Shaping a minibinder against a halobacterial WW domain-containing protein

The surface at the center of this design run was a stretch of beta strands with loops at its margins, where tyrosines lay among lysines and glutamates. It belonged to a WW domain-containing protein from Halobacteria, and the sequence used may represent just one domain. All structures and outcomes described here came from model predictions, and none from an experiment.

Target sequence: MSAAPVKPDPPELPAYVLDPLESQSPKRLELIAEYAANLATWKRAKQRHELEQKRDEDEIEEGELKNLEDREISTDPKDYEKVPTGGAYITIKETKPGYQYYYWQWRDGESWKNEYIAPVNPK

Starting minibinder, 82 residues: SSAGDRYLERLEAAGGLDLVDIAVRLLDAAEDESFVEAAYRVYRQIESPINQERVRDFADDFIEAEESESAKALAREYEIDN

Predicted starting complex, target first:
């Protein structure tokens, strides 16, 4: 007689997520696994789409990049201490009426981050 | 402690900000002179001339937009020629 089967160790998830699985049939567990994988894929694609859409709306165009470069202000995220090298883009923010500034903008987990660059129109 | 000092402490506790960004955030949020004073103390720690200029460029706009003459006088310390 072969050894008794070993129940797999559960992942580090809350009990309210894991406990409902214990009562499901093998067939339903297979359906749950397939859906969970598909849902994860869809959630990643949705997040990428939303980030791309916001970038398309907010990222400055070539003329503004040239303005920064003509002023010898770096447009390379590596020249900024806290700006990530991937996923960051330059946008314009109006922090007070009539005053516009270039900022790095990026997504960090669940929050948007920014870092000041320079005024759009210096005095 | 002043409102500016408390705001600076929050910015420092949050982490992930360099000195230029901290100084600019203090000026941008300025509710009273203590924010400008705190921003100036941060500005003085900046050693890079380019980074000093980035703060001064922002401070120029603050001076132009600010209605308080005492706050303007404090911010003008950023513009003194070296």
């Amino acid at each position: 007689m072969s050894a008794a089967p070993v129940k797999p160790d559960p992942p580090e998830l809350p009990a309210y997520v894991l406990d409902p699985l214990e009562s499901q049939s093998p067939k339903r567990l297979e359906l749950i696994a397939e859906y969970a994988a598909n849902l994860a894929t869809w959630k990643r694609a949705k997040q990428r789409h939303e980030l791309e859409q916001k970038r398309d709306e907010d990222e400055i165009e070539e003329g503004e990049l040239k303005n920064l470069e003509d002023r010898e202000i770096s447009t390379d995220p590596k020249d900024y201490e806290k700006v990530p090298t991937g996923g960051a883009y330059i946008t314009i923010k109006e922090t007070k009426p009539g005053y516009q500034y270039y900022y790095w903008q990026w997504r960090d987990g669940e929050s948007w981050k920014n870092e000041y660059i320079a005024p759009v129109n210096p005095k | 402690s002043s409102a500016g000092d408390r705001y600076l402490e929050r910015l420092e506790a949050a982490g992930g900000l360099d000195l230029v960004d901290i100084a600019v955030r203090l000026l941008d949020a300025a509710e009273d002179e203590s924010f400008v004073e705190a921003a100036y103390r941060v500005y003085r720690q900046i050693e890079s001339p380019i980074n000093q200029e980035r703060v001064r460029d922002f401070a120029d706009d603050f001076i132009e937009a600010e209605e308080s003459e005492s706050a303007k006088a404090l911010a003008r310390e950023y513009e003194i020629d070296n």

Each round made a pair of mutations in the binder and ranked the variant against the current lead, the best design up to that point. The starting design had no reliably predicted position on the target.

Round 1 introduced Arg54Ile and Phe58Tyr, and computed binding went down. Both sat in helix 4, where one removed a positive charge and the other added a hydroxyl to a ring. The model could place neither design with confidence, so contacts offered no explanation.

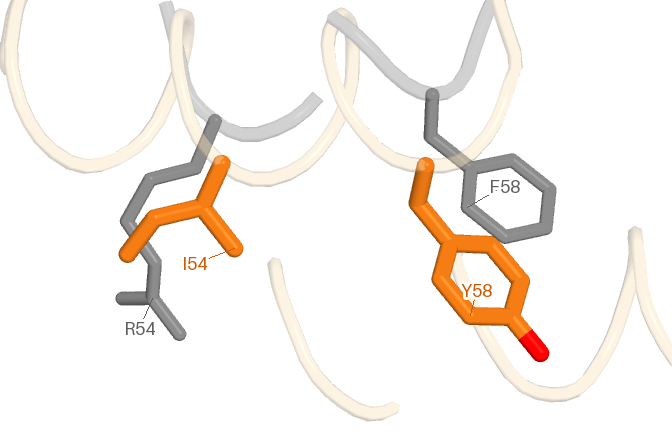
Arg54Ile and Phe58Tyr, with old side chains gray and new ones orange; target residues, blue in the close-ups, are too distant to appear here. These views use one predicted model apiece and draw its polar contacts as dashes; the text goes by what most predictions agree on, which may be fewer bonds.

Round 2 tried Phe58Pro with Asp61Tyr, a pair disfavored by the calculation. The docking stayed uncertain, though proline lacks the backbone hydrogen that a helix relies on and may have unsettled helix 4.

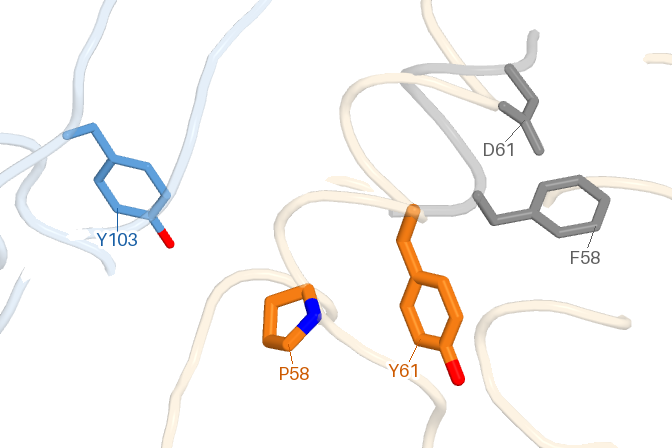
Phe58Pro and Asp61Tyr, with the target's Tyr103.

In round 3, Arg25Ser and Ala65Gly were expected to hurt. They shortened a side chain in helix 2 and put flexible glycine in helix 4. Both changes tend to weaken helices, a possible cost, but there was no dependable interface to inspect.

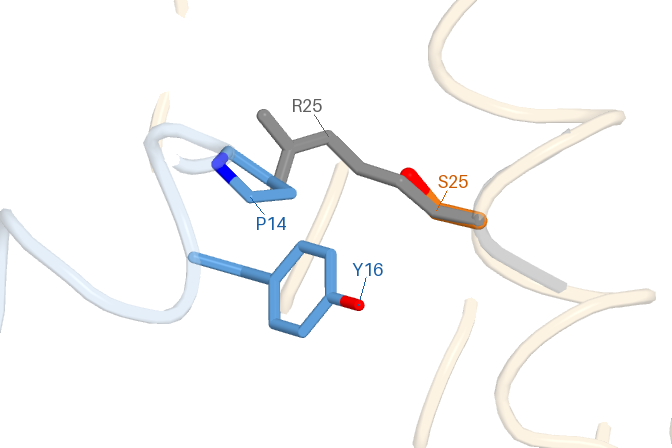
Arg25Ser, with the target's Pro14 and Tyr16.

Round 4 made Leu17Met and Asp18Arg, which were computed to be unfavorable. Swapping a hydrophobic residue and reversing a charge in the loop before helix 2 left the binder's placement unresolved.

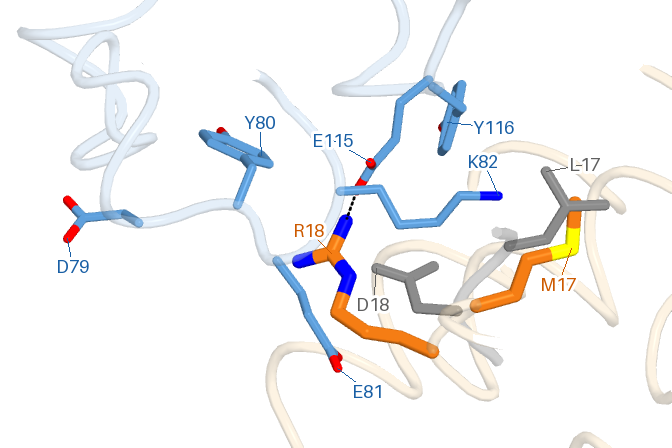
Leu17Met and Asp18Arg, with target residues including Tyr80, Glu81 and Glu115.

With Leu17Phe and Phe58Met in round 5, the design was less likely to bind, by the model. The loop gained an aromatic ring and helix 4 lost one, and no clear binding arrangement emerged.

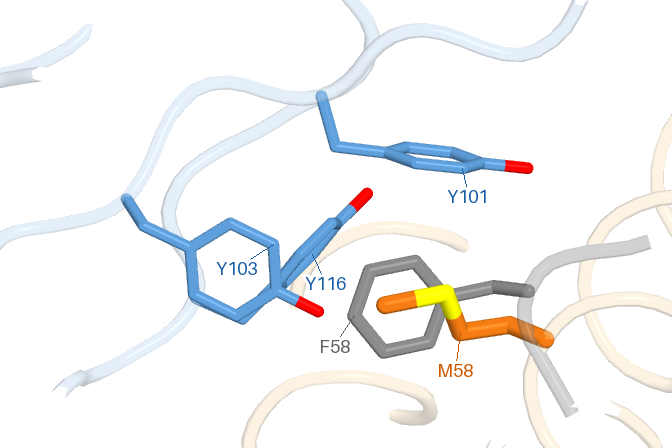
Phe58Met, with the target's Tyr101, Tyr103 and Tyr116.

Round 6 paired Gly16Leu with Arg54Asn, and computed binding fell. Leucine restricts a loop more than glycine does, and asparagine has neither the reach nor the charge of arginine. The complex was too uncertain to show whether either mattered.

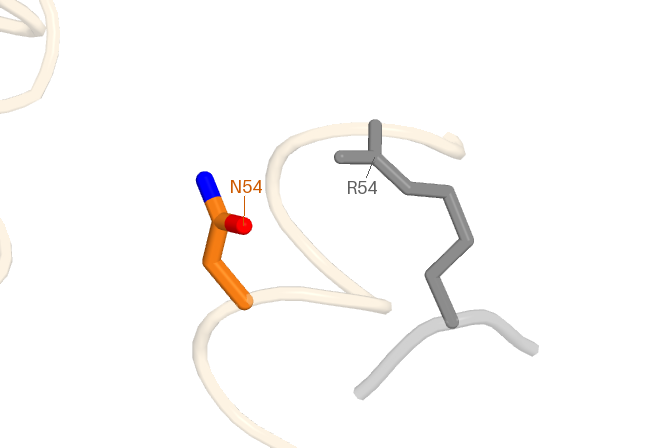
Arg54Asn, with no target residue near enough to draw.

Gly16Tyr and Asp61Ala, in round 7, were disfavored by the calculation. They added bulk to the loop and took an acid from helix 4, again without trustworthy contacts to interpret.

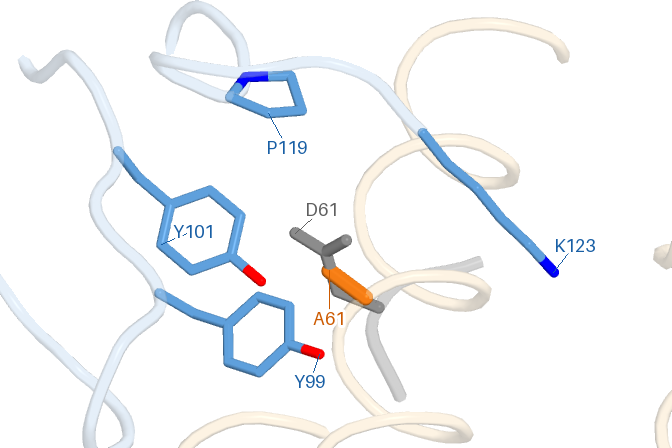
Asp61Ala, with the target's Tyr99, Tyr101, Pro119 and Lys123.

Round 8 combined Asp21Leu and Asp61Glu and was expected to hurt. An acid in helix 2 became hydrophobic and one in helix 4 grew longer, but the model still could not seat the binder.

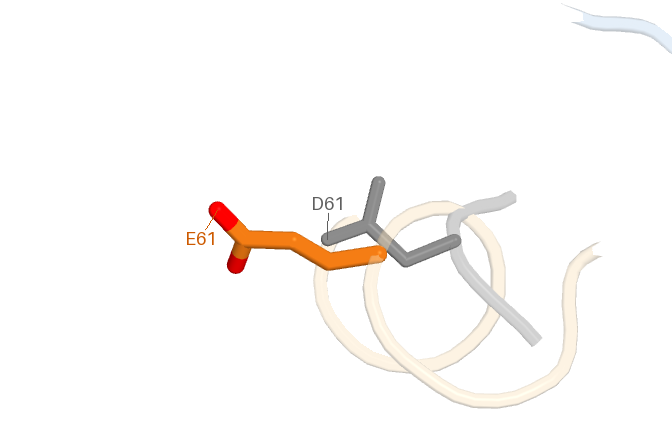
Asp61Glu, with no target residue in drawing range.

In round 9, Phe62Asn and Glu64Arg were computed to be unfavorable. Helix 4 traded a ring for a small amide and a negative charge for a positive one. With the docking in doubt, the cause remained open.

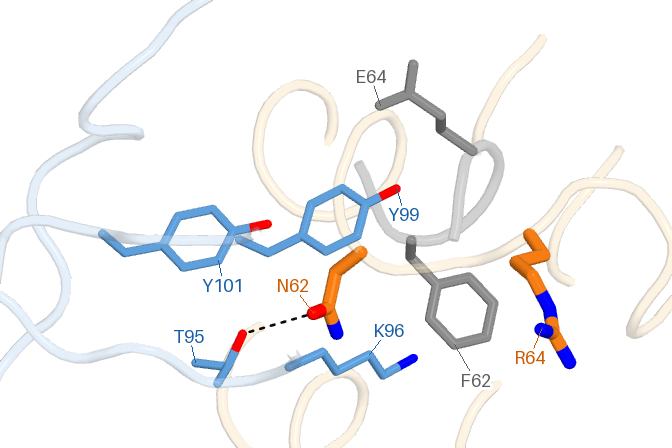
Phe62Asn and Glu64Arg, with the target's Thr95, Lys96, Tyr99 and Tyr101.

Round 10 brought Arg54Val and Ala65Phe, and computed binding dropped. A more hydrophobic helix 4 found no settled place on the target, and the starting design remained the current lead.

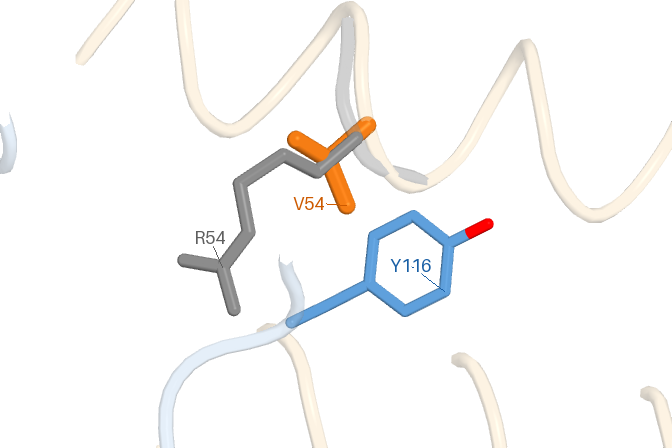
Arg54Val, with the target's Tyr116.

Round 11 made Ala14Glu and Asp21Asn, and computed binding went up sharply. The binder now took a well-defined position. Its Asn21, in helix 2, rested against the target's Glu115 and Tyr116 and hydrogen-bonded to the backbone of Tyr116, while its Glu14, in helix 1, had no consistent partner.

Asparagine is about the size of aspartate, but it is neutral and can donate hydrogen bonds. It plausibly avoided repulsion from the target's Glu115 while engaging the strand backbone, which the leucine side chain of round 8 could not have done. Neither mutation was tested alone, however, and both went forward in the new lead.

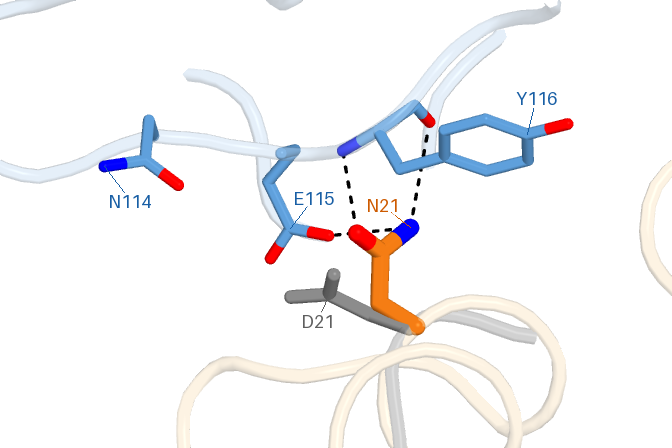
Asp21Asn, with the target's Asn114, Glu115 and Tyr116.

Round 12 tried Asp18Tyr and Ala65Tyr, leaving computed binding about level. The binder's Asp18 had sat near the target's similarly charged Glu115, whereas Tyr18 lay against the target's Tyr80 and Glu81 and made a backbone hydrogen bond to the latter. Binder position 65, which had touched the target's Tyr99, now also reached Lys96 and Pro97.

Elsewhere, the binder's Asp60 and Asp61 picked up the target's Lys123, while Asn21 lost its packing against the target's Tyr116. The added contacts brought no clear predicted gain, and the current lead stayed as it was.

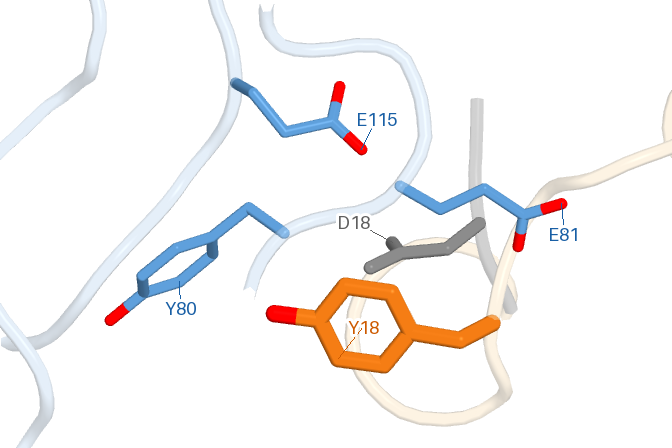
Asp18Tyr, with the target's Tyr80, Glu81 and Glu115.

In round 13, Val24Arg and Arg25Leu were strongly disfavored by the calculation. In helix 2 of the current lead, Val24 leaned on the target's Tyr116 and Arg25 only grazed its Asn114. The variant could no longer be placed reliably. A long, charged side chain may have fitted poorly where compact valine met the ring, though the neighboring change could have contributed.

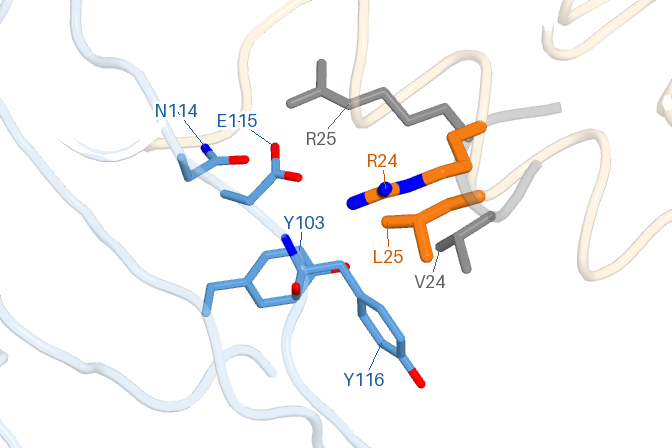
Val24Arg and Arg25Leu, with the target's Tyr103, Asn114, Glu115 and Tyr116.

Asn21His and Asp61Trp, in round 14, made the design far less likely to bind, by the model. The binder's Asn21 had held the target backbone, and its Asp61 had nestled against the target's Tyr99 and Tyr101, hydrogen-bonding to Tyr101. The defined docking disappeared, perhaps because bulky rings could not reproduce the geometry of those short polar side chains.

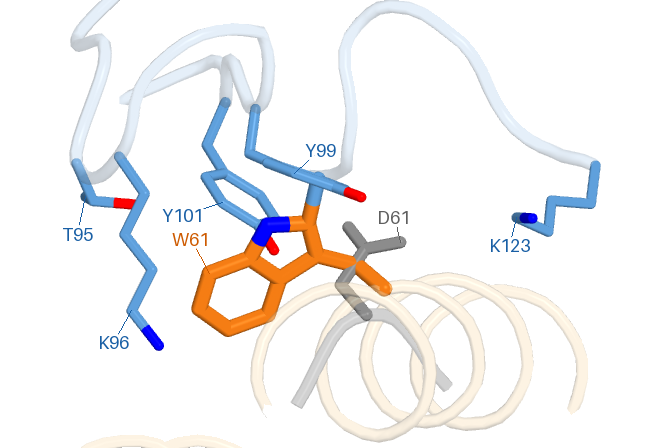
Asp61Trp, with target residues including Tyr99, Tyr101 and Lys123.

Round 15 paired Asn21Met with Phe62Asp, and computed binding fell steeply. The binder's position again became uncertain. Methionine lacks the amide that had bonded to the backbone of the target's Tyr116. The binder's Phe62 had only brushed the target's Lys96, but putting a charge in place of its ring may have disturbed the binder's own packing.

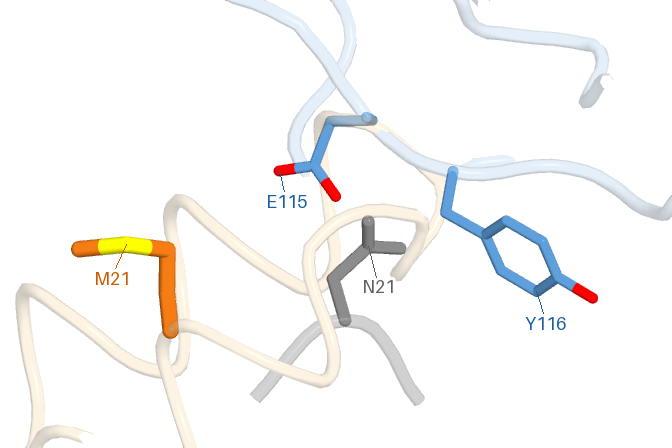
Asn21Met, overlaid on the earlier pose, with the target's Glu115 and Tyr116.

In round 16, Asp60Glu and Glu79Phe were computed to be favorable. Asp60 in helix 4 had made no lasting contact, but the longer Glu60 reached the target's Lys123, and the binder's Asp61 gained a salt bridge to that lysine. Position 79, in helix 5, had no regular contact with the target before or after.

Acids gathering around a lysine offered a reasonable explanation, though an incomplete one, since similar contacts had appeared in round 12 without a net gain. Both mutations joined the current lead.

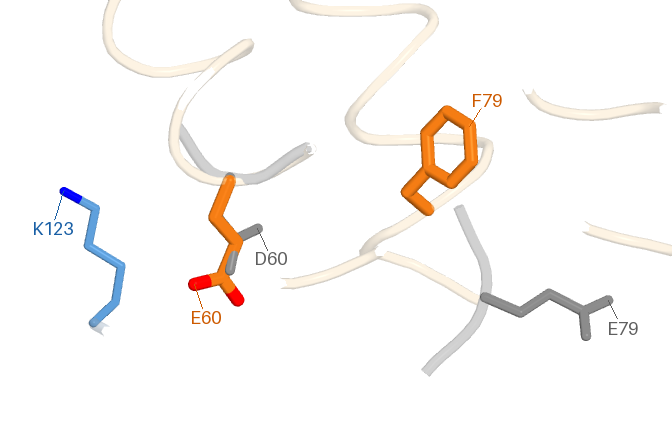
Asp60Glu and Glu79Phe, with the target's Lys123.

Round 17 introduced Asp61Tyr and Phe62Asp, which were expected to hurt badly. The model lost any firm placement for the binder. Tyrosine could not keep the salt bridge to the target's Lys123 and may have crowded its Tyr99 and Tyr101. Yet Phe62Asp had also been part of the steep fall in round 15, so either mutation could have been responsible.

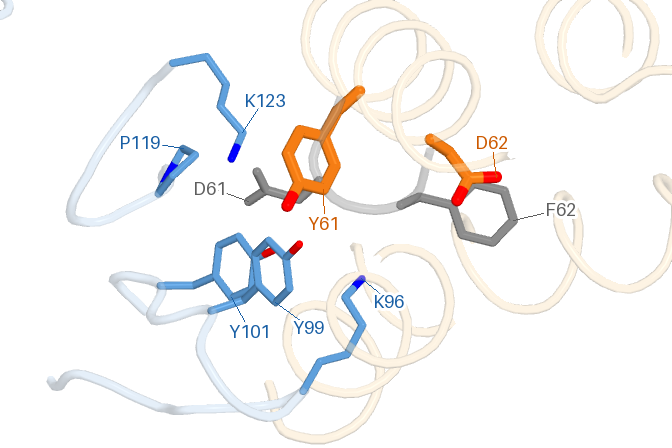
Asp61Tyr and Phe62Asp, overlaid on the earlier pose, with target residues including Lys96, Tyr101 and Lys123.

Round 18 tried Asp18Ser and Asp57Leu, and the calculation favored them. Where the binder's Asp18 had faced a like charge, Ser18 hydrogen-bonded to the target's Glu115 and lay against its Glu81. In helix 4, Leu57 kept the contact that aspartate had made with the target's Pro119, now offering a nonpolar surface to the proline ring.

Salt bridges also formed from the binder's Asp28 and Arg54 to the target's Lys96 and Glu115, respectively. The binder's Asn21 gained a hydrogen bond to the backbone of the target's Asn114 as Arg25 lost one, and Asn21 stopped packing against Tyr116 while still bonding to its backbone. Relief of repulsion may have helped, but arginine and tyrosine at position 18 had also removed the acid, in other pairings, without a gain. Serine's small hydroxyl, the new leucine or both may have made the difference.

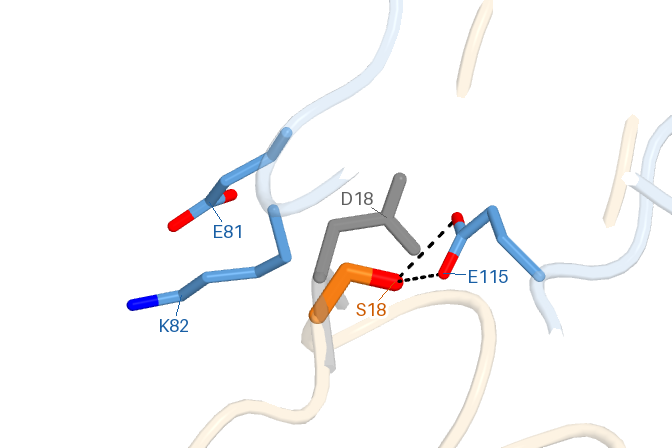
Asp18Ser, with the target's Glu81, Lys82 and Glu115.

That variant ranked highest in the series, with predicted binding far above that of the start. It carried Ala14Glu, Asp18Ser, Asp21Asn, Asp57Leu, Asp60Glu and Glu79Phe, and its interface was modelled with confidence.

Final sequence: SSAGDRYLERLEAEGGLSLVNIAVRLLDAAEDESFVEAAYRVYRQIESPINQERVRLFAEDFIEAEESESAKALAREYFIDN

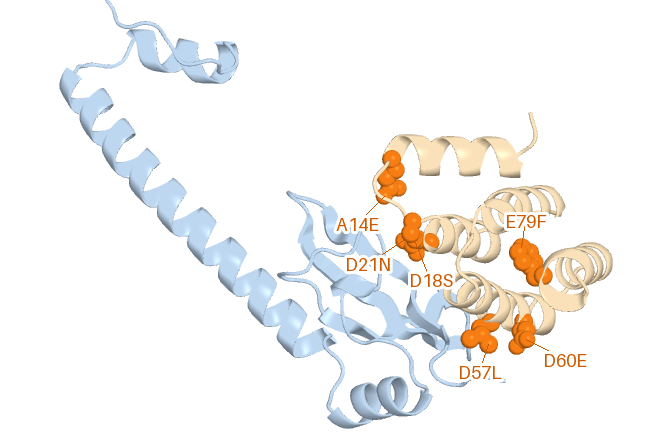
The whole final complex, with the target pale blue, the binder pale orange and side chains that differ from the start as orange spheres.

The predictions favored a binder that laid helices 2 and 4 against the target's strands and hydrogen-bonded to their backbone. A small neutral amide at binder position 21 served the target's Asn114 and Tyr116, and a long, positive arginine at 54 reached the backbone of Tyr116 and Ile117 while pairing with Glu115. Nonpolar side chains supplied packing: the binder's Val20, Val24 and Phe58 covered the target's Tyr116, with Phe58 also on Tyr101, Leu57 on Pro119 and Ala65 on Tyr99.

Around that center, the favored design used a small hydroxyl at position 18 beside the target's glutamates, and acids opposite its lysines. The binder's Glu14 met Lys113 in the final model and Asp28 met Lys96, while Asp61 and Glu64 shared Lys123 and hydrogen-bonded to the target's Tyr101 and Tyr99, respectively.

Because mutations always came in pairs, the warnings about single positions remained inferences. The predictions leaned against binder acids next to the target's Glu115, larger or hydrophobic replacements for Asn21, aromatic rings at 61, a charge at 24 or 62, and giving up Arg54 or Phe58.